# Reading a Binder Interface, Edit by Edit

Target, a U2A'/phosphoprotein 32 family A C-terminal domain-containing protein from Naegleria (possibly one domain of it): MLPSLFSSIKIDKQGRCSLAHQNLKEIPYHLFSKKQLSKVLELDLSHNEIESQGLQHLYQFENLKSLVLDHNLIKSDVNLNMGKPLPSLELLWVNSCNITNLSTFIEKVKSVAPNLQYFSMLKNKACPNFFVEGGSPDAYNDYRLFVISRLPNLKVLDTSPVTEEERKQAIKTYASLKMQPPSNVIIK

Starting binder, a 90-residue minibinder: NEKMNELLDLLKSHDLDDEKKKSFVENFEKNYKAMDKFFEEEFEEAEDNGDDPDALEDLRYTFGRTIDLFFDIAEDFFGDLDEVKEFLDQ

Predicted structure:
Amino acid sequence: MLPSLFSSIKIDKQGRCSLAHQNLKEIPYHLFSKKQLSKVLELDLSHNEIESQGLQHLYQFENLKSLVLDHNLIKSDVNLNMGKPLPSLELLWVNSCNITNLSTFIEKVKSVAPNLQYFSMLKNKACPNFFVEGGSPDAYNDYRLFVISRLPNLKVLDTSPVTEEERKQAIKTYASLKMQPPSNVIIK
Amino acid sequence: NEKMNELLDLLKSHDLDDEKKKSFVENFEKNYKAMDKFFEEEFEEAEDNGDDPDALEDLRYTFGRTIDLFFDIAEDFFGDLDEVKEFLDQ
Repeated sequence: MLPSLFSSIKIDKQGRCSLAHQNLKEIPYHLFSKKQLSKVLELDLSHNEIESQGLQHLYQFENLKSLVLDHNLIKSDVNLNMGKPLPSLELLWVNSCNITNLSTFIEKVKSVAPNLQYFSMLKNKACPNFFVEGGSPDAYNDYRLFVISRLPNLKVLDTSPVTEEERKQAIKTYASLKMQPPSNVIIK
Repeated sequence: NEKMNELLDLLKSHDLDDEKKKSFVENFEKNYKAMDKFFEEEFEEAEDNGDDPDALEDLRYTFGRTIDLFFDIAEDFFGDLDEVKEFLDQ
């Protein structure tokens, strides 16, 4: 077994750190100094094997603004920072993961990332695929309105900007706390 | 983004007899153009407000990630077309 875990962490001038394609099951916090943890603004963890419990200590990145988790094993029941806020988090991507229950996942995101501006969860069963398998435009629109209603500062969802009309319609449609999830989440 | 425009031209040059494929390409292009315009406006607003160089670079990074997402979608739907797969593998 080799000391690849002793490789130095690289954080560029803009606070970007990539750990993509590293076969990680969890974030290797021990490879960061305390000063480095505070310097990370954008963390790319894409194409790893991170599971729902691998995200419970994200607070160690004190100033995290952008988190990319595309192509990981994240499920709807993710332990996202133990439910504690990441107030600096503005971007969260979880494309191509294992998220199957929309309302469960979005409520966790809302609790942890109240100031989120950019969010994408394409290629998850909880997201209707308008572009593949003849997805329904109505189902995708319902999904967008639900997410928009829960994330008040969202500027971009998936590949489309959030419009003023969508936000107005999201508030009208999902103002009630007893709202049902969109029909695309009936698959469990 | 010039590579994305080339992809759009390639997709539109293919057979559109399939109504689902025609609708997909139209929505794909509409989404890309809306996103491109959104980021153009965000860059202009940030420059007008005197945002620092780090904020502008964060916007460039986010825009670049969005472009990558559009390429991933194109591969998923059109990756079985040899011409498109060859384009995407560049």

## The site

The target surface combined strands and loops. Its strands offered a charged patch (R16, E42, D44) and a more nonpolar stretch (V68, L91, W93, Y118). Its loops added K65, L122 and K123, the exposed aromatics F130 and F131, and a segment running from K155 and V156 through T159, S160 and P161.

The starting binder met this surface with two helices. From helix 2, F24 and N27 lay against the target's F131 and F130, N31 hydrogen-bonded to T159 and S160, and M35, F38, F39 and E42 continued towards K155, P161 and Y118. From helix 3, E57, D58, Y61 and R65 faced the charged patch, T62, L69 and F70 covered the middle, and I73, D76 and F77 reached the loop around F131.

No laboratory measurement supports what follows: the structures and the binding outcomes are all computed predictions. Each design was compared with the reference, meaning the best design so far, which at first was the starting binder.

## Helix 2 over K155, P161 and Y118

The first design was F38L + E42Q, two edits on binder helix 2. In the reference, F38 lay across the target's K155, V156 and P161, while the binder's E42 formed a salt bridge with K155. The design was predicted to bind much more weakly, so the reference stayed. L38 kept only P161, and Q42 exchanged the salt bridge for a hydrogen bond to the target's Y118. The loss probably reflects a smaller nonpolar side chain and a missing negative charge beside K155, but the two edits were not separated.

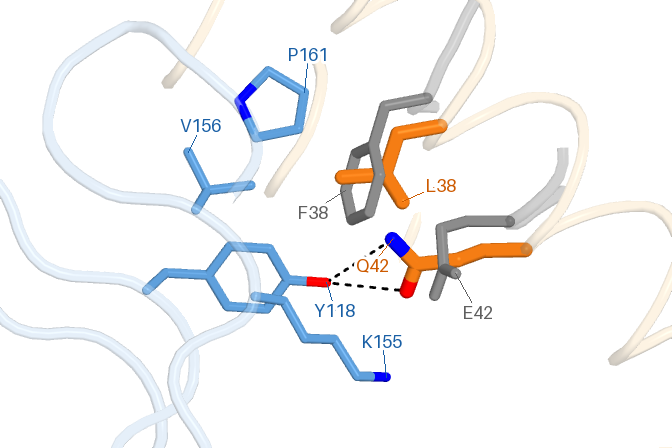
Close-up of F38L + E42Q, with the old side chains in gray, the new ones in orange and the target's Y118, K155, V156 and P161 in blue. Dashes in these pictures mark polar contacts in a single prediction; only those that persist from model to model count as bonds in the text.

Next came F39L + F77L. F39, on helix 2, rested against the target's Y118; F77, near the end of helix 3, covered F131 and V132. Predicted binding was weaker than the reference's, and neither edit was kept. L77 still touched both of its old partners, whereas L39 had no lasting contact with the target. Loss of the aromatic contact at Y118 may have contributed, though this pair cannot settle which edit mattered more.

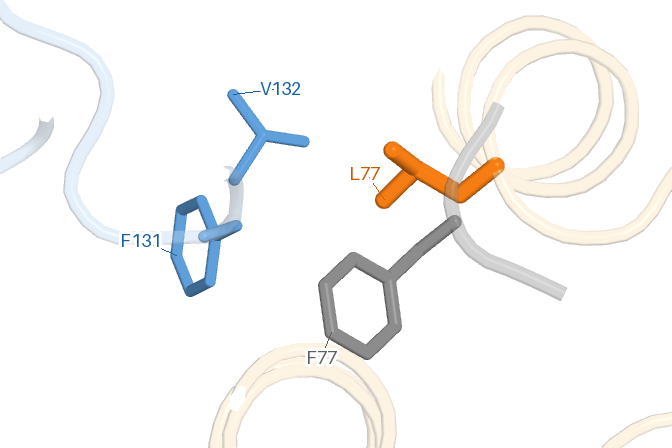
Close-up of F77L with the target's F131 and V132.

## The loop from F130 to G134

K20R changed one positive side chain for another on helix 2, where K20 only grazed the target's G134. The design was predicted to bind about as tightly as the reference, which was left unchanged. R20 did reach further, lying against the target's E133 and forming a salt bridge with it. The contacts do not explain why this brought no predicted gain.

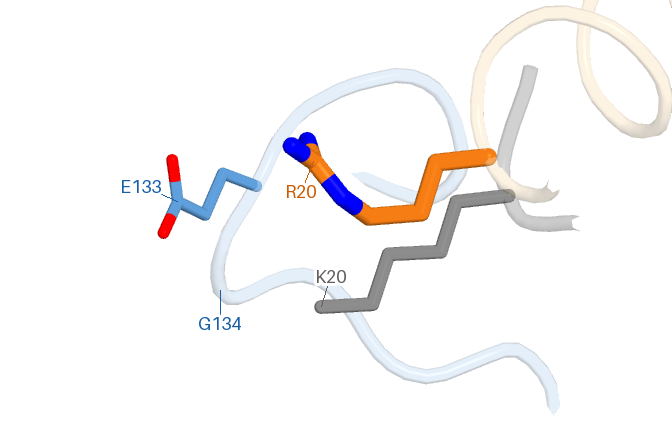
Close-up of K20R with the target's E133 and G134.

N31F + A34Q altered two neighboring positions on helix 2. N31 hydrogen-bonded to the target's T159 and S160, and A34 made slight contact with P161. Predicted binding hardly moved, and the reference stood. F31 turned to the aromatic pair F130 and F131, Q34 touched S160 and P161 only lightly, and the binder's F77 lost its contact with F131. New aromatic contact may have offset the lost hydrogen bonds.

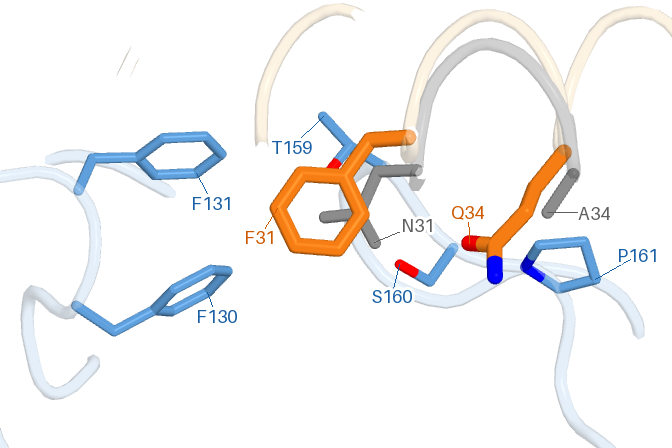
Close-up of N31F + A34Q with the target's F130, F131, T159, S160 and P161.

F77M then tested position 77 alone, replacing the phenylalanine that covered F131 and V132 with a flexible, nonaromatic side chain. It was predicted to bind no better and no worse than the reference, so F77 remained. M77 held on to F131 but let go of V132. A plausible reading is that nonpolar contact with F131 was enough here, without an aromatic ring.

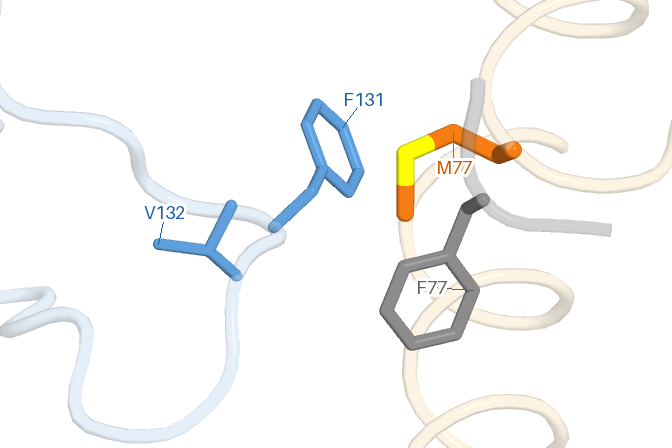
Close-up of F77M with the target's F131 and V132.

## The charged patch at R16 and E42

S23L + Y61H paired an edit on helix 2 with one on helix 3. S23 had no lasting contact with the target, while Y61 lay against the target's R16 and E42. This design was predicted to bind more tightly, and it became the new reference with both edits. H61 stayed against R16 and hydrogen-bonded to the target's E42. Around it, the binder's D58 gained a salt bridge with R16 and was no longer crowded against the target's E42, to which the binder's R65 now formed a salt bridge. Better-matched charges may explain the gain, but L23 made no lasting contact in this model and its share is unknown.

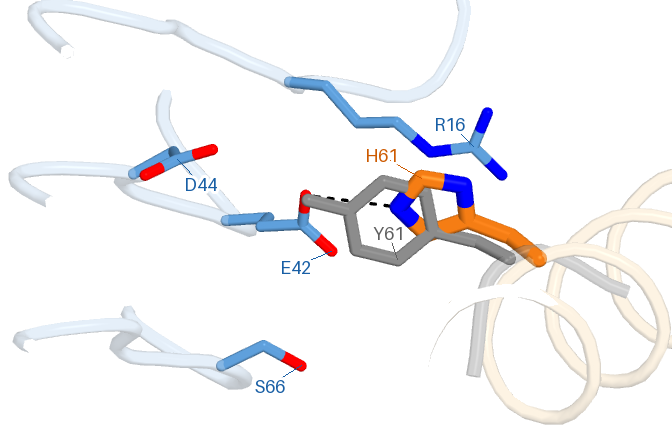
Close-up of Y61H with the target's R16, E42, D44 and S66.

## T159, W93 and Y118 across the middle

N31D + F70Y was built on that new reference. N31, on helix 2, now hydrogen-bonded to the target's S160 alone, and F70, on helix 3, lay against T159. The outcome was level with the reference, which did not change. D31 hydrogen-bonded to T159 and rested against T159 and S160; Y70 kept its contact with T159 and added a hydrogen bond to that residue's backbone. These extra polar contacts brought no predicted benefit, perhaps because water competes for such groups.

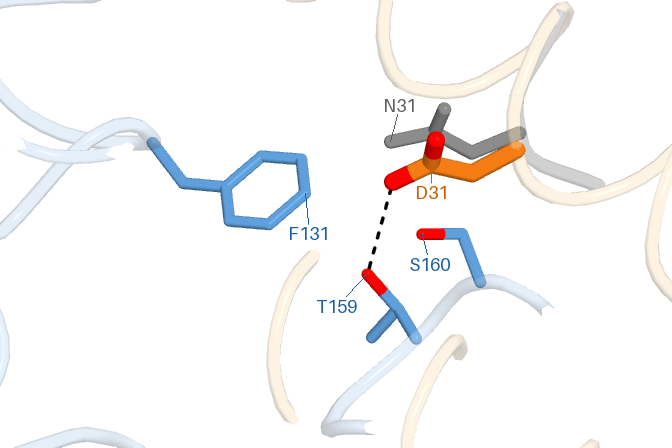
Close-up of N31D with the target's F131, T159 and S160.

T66E placed a longer, negatively charged side chain on helix 3, where T66 made only slight contact with the target's W93. The design was predicted to bind more tightly than the reference and took its place. E66 now lay properly against W93. Its greater length may have let it cover more of the tryptophan, though one improved contact is a thin explanation for the gain.

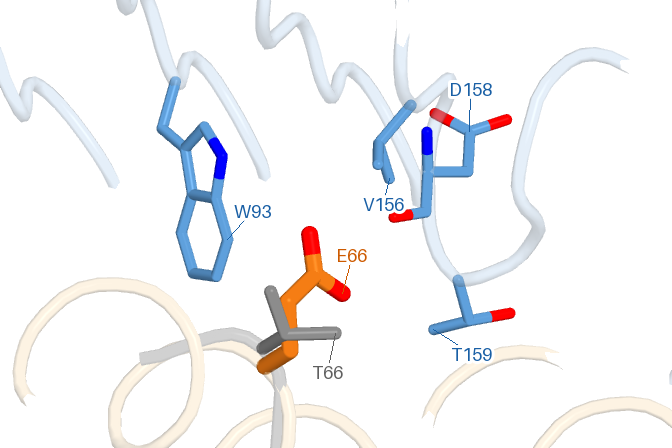
Close-up of T66E with the target's W93, V156, D158 and T159.

N5D + T62I followed, with E66 now part of the reference. N5, on helix 1, had no lasting target contact; T62, on helix 3, rested against the target's Y118. Predicted binding was essentially unchanged, and neither edit was adopted. D5 remained without a partner, while I62 touched L91 as well as Y118. The added nonpolar contact was perhaps too small to matter.

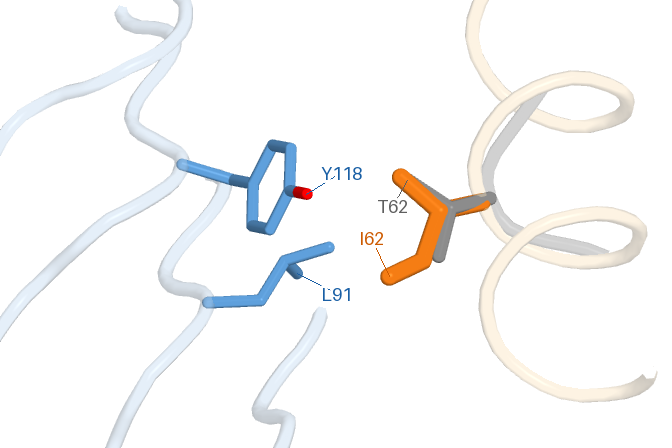
Close-up of T62I with the target's L91 and Y118.

## E57 opposite R16

E57R reversed a charge on helix 3. E57 formed a salt bridge with the target's R16 and lay against Q14. The edited design was predicted to bind much more weakly, and E57 was retained. R57 had no lasting contact with the target. Nearby, the binder's D58 lost its salt bridge with K65, and H61 lost its hydrogen bond to the target's E42. The likely cause is repulsion between two positive charges, R57 and the target's R16.

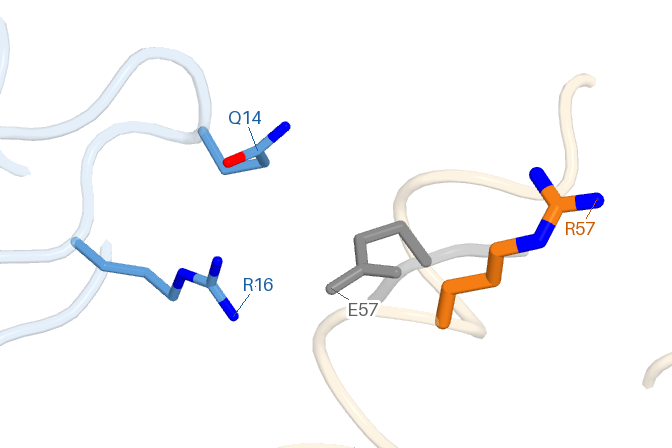
Close-up of E57R with the target's Q14 and R16.

## L69 and the outer positions

K20E + L69S changed a position at the edge and one near the center. K20 only grazed the target's G134, while L69, on helix 3, lay against W93, L122 and T159. The design was predicted to bind more weakly, leaving the reference as it was. E20 brushed V132. S69 kept W93 and T159 and gained a hydrogen bond to T159, but lost L122; the binder's E66 also hydrogen-bonded to T159. Replacing a nonpolar side chain with a small polar one may have cost more than the hydrogen bonds returned, though K20E could share the blame.

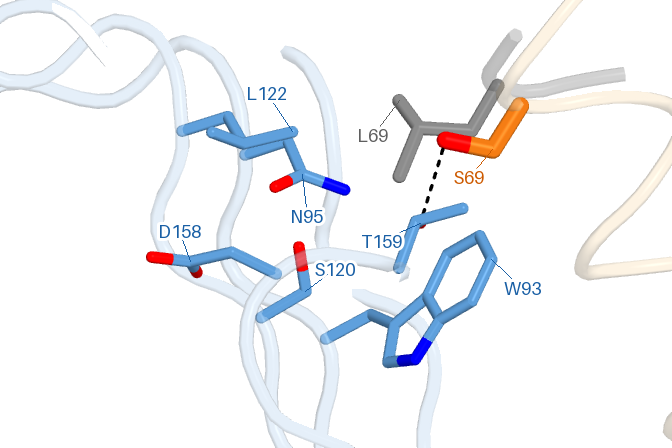
Close-up of L69S with the target's W93, N95, S120, L122, D158 and T159.

K20R + E45K returned to position 20 and added a charge reversal at E45, a helix 2 residue with no lasting target contact. The design was predicted to match the reference, and neither edit was carried forward. R20 lay against the target's F131 and hydrogen-bonded to the backbone of V132, while K45 still touched nothing lasting. The binder's N31 lost its hydrogen bond to S160, which may have balanced the gain.

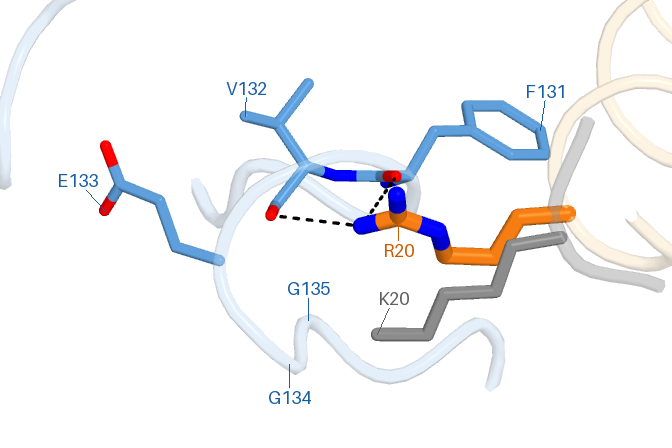
Close-up of K20R with the target's F131, V132, E133, G134 and G135.

M35L + T62I exchanged a flexible nonpolar side chain for a branched one on helix 2 and repeated the isoleucine edit on helix 3. M35 covered the target's V156, T159, S160 and P161; T62 lay against Y118. Once more there was no meaningful predicted change, and the reference held. L35 kept V156 and P161 but not T159 or S160, I62 again added L91, and the binder's A34 lost P161. Small nonpolar gains and losses may simply have canceled.

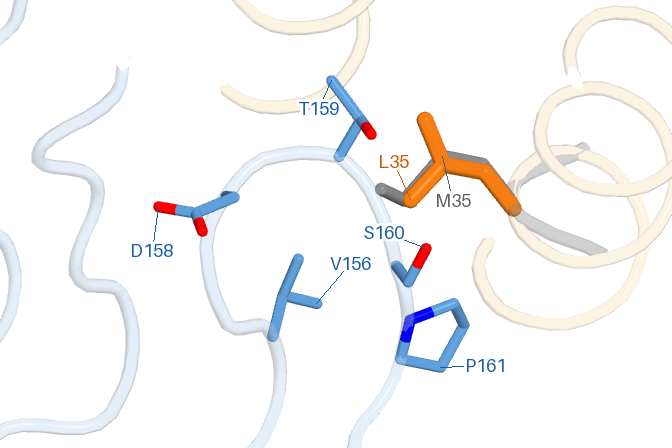
Close-up of M35L with the target's V156, D158, T159, S160 and P161.

## D58 between R16 and K65

D58Q removed a negative charge from helix 3, where D58 formed salt bridges with the target's R16 and K65. It was predicted to bind about as tightly as the reference, so D58 stayed. Q58 hydrogen-bonded to R16 but lost K65, while the binder's H61 gained a hydrogen bond to R16. Those polar contacts may have made up for the lost charge.

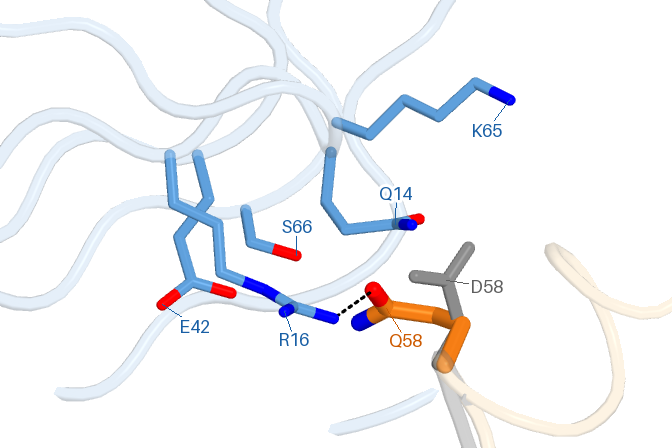
Close-up of D58Q with the target's Q14, R16, E42, K65 and S66.

A34M + D58Y enlarged one side chain on each helix. A34 rested against the target's P161, and D58 held the same two salt bridges. The prediction again showed no clear difference, and the reference was kept. M34 still met P161. Y58 gave up both salt bridges, lay against the target's E42 and K65, and hydrogen-bonded to S66. Broader contact may have compensated for the missing charge.

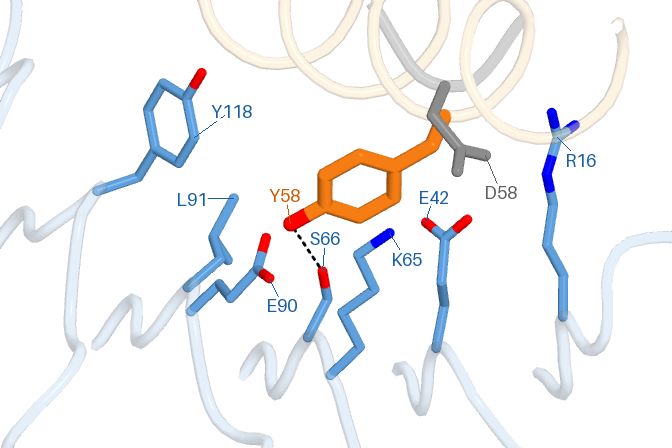
Close-up of D58Y with the target's R16, E42, K65, S66, E90, L91 and Y118.

## The whole interface

The best design overall carried S23L, Y61H and T66E, and was predicted to bind more tightly than the starting binder. In its final model, L23 did lie against the target's F130.

Best design: NEKMNELLDLLKSHDLDDEKKKLFVENFEKNYKAMDKFFEEEFEEAEDNGDDPDALEDLRHTFGREIDLFFDIAEDFFGDLDEVKEFLDQ

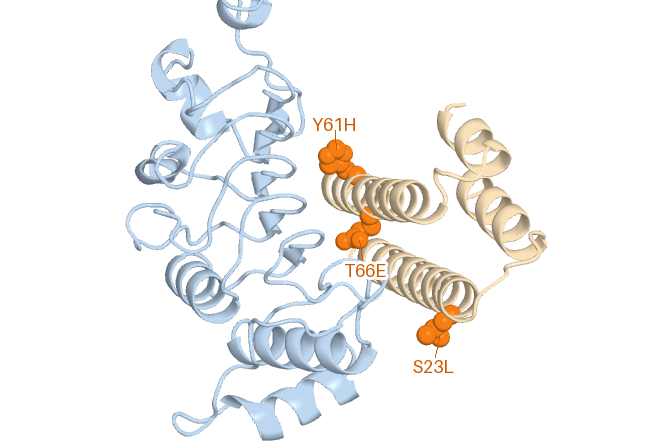
The whole final complex, with the target in pale blue, the binder in pale orange and the side chains that differ from the start as orange spheres.

## What this target wants from a binder

The predictions most clearly favor a negative side chain at binder position 57, facing the target's R16; a positive one there is the change to avoid. They also favor E66 beside W93, and H61 at the R16 and E42 patch together with L23, although the last two were never tested apart.

On helix 2, the predictions favor keeping F38 and E42 together over K155, V156 and P161, since changing both was costly. An aromatic at position 39, facing Y118, looks prudent, but its evidence comes from a paired edit. F77 tolerated methionine, so nonpolar contact with F131 may matter more there than a ring. A nonpolar side chain at position 69 is likewise the safer choice near L122, with the doubt that K20E was present too.

Other positions appeared more forgiving. Arginine at 20, phenylalanine or aspartate at 31, leucine at 35, isoleucine at 62, and glutamine or tyrosine at 58 brought no clear predicted change, some of them only in combination with other edits. The predictions therefore favor protecting the charge match at R16 and the nonpolar cover first, and not counting on an added hydrogen bond or salt bridge to improve binding by itself.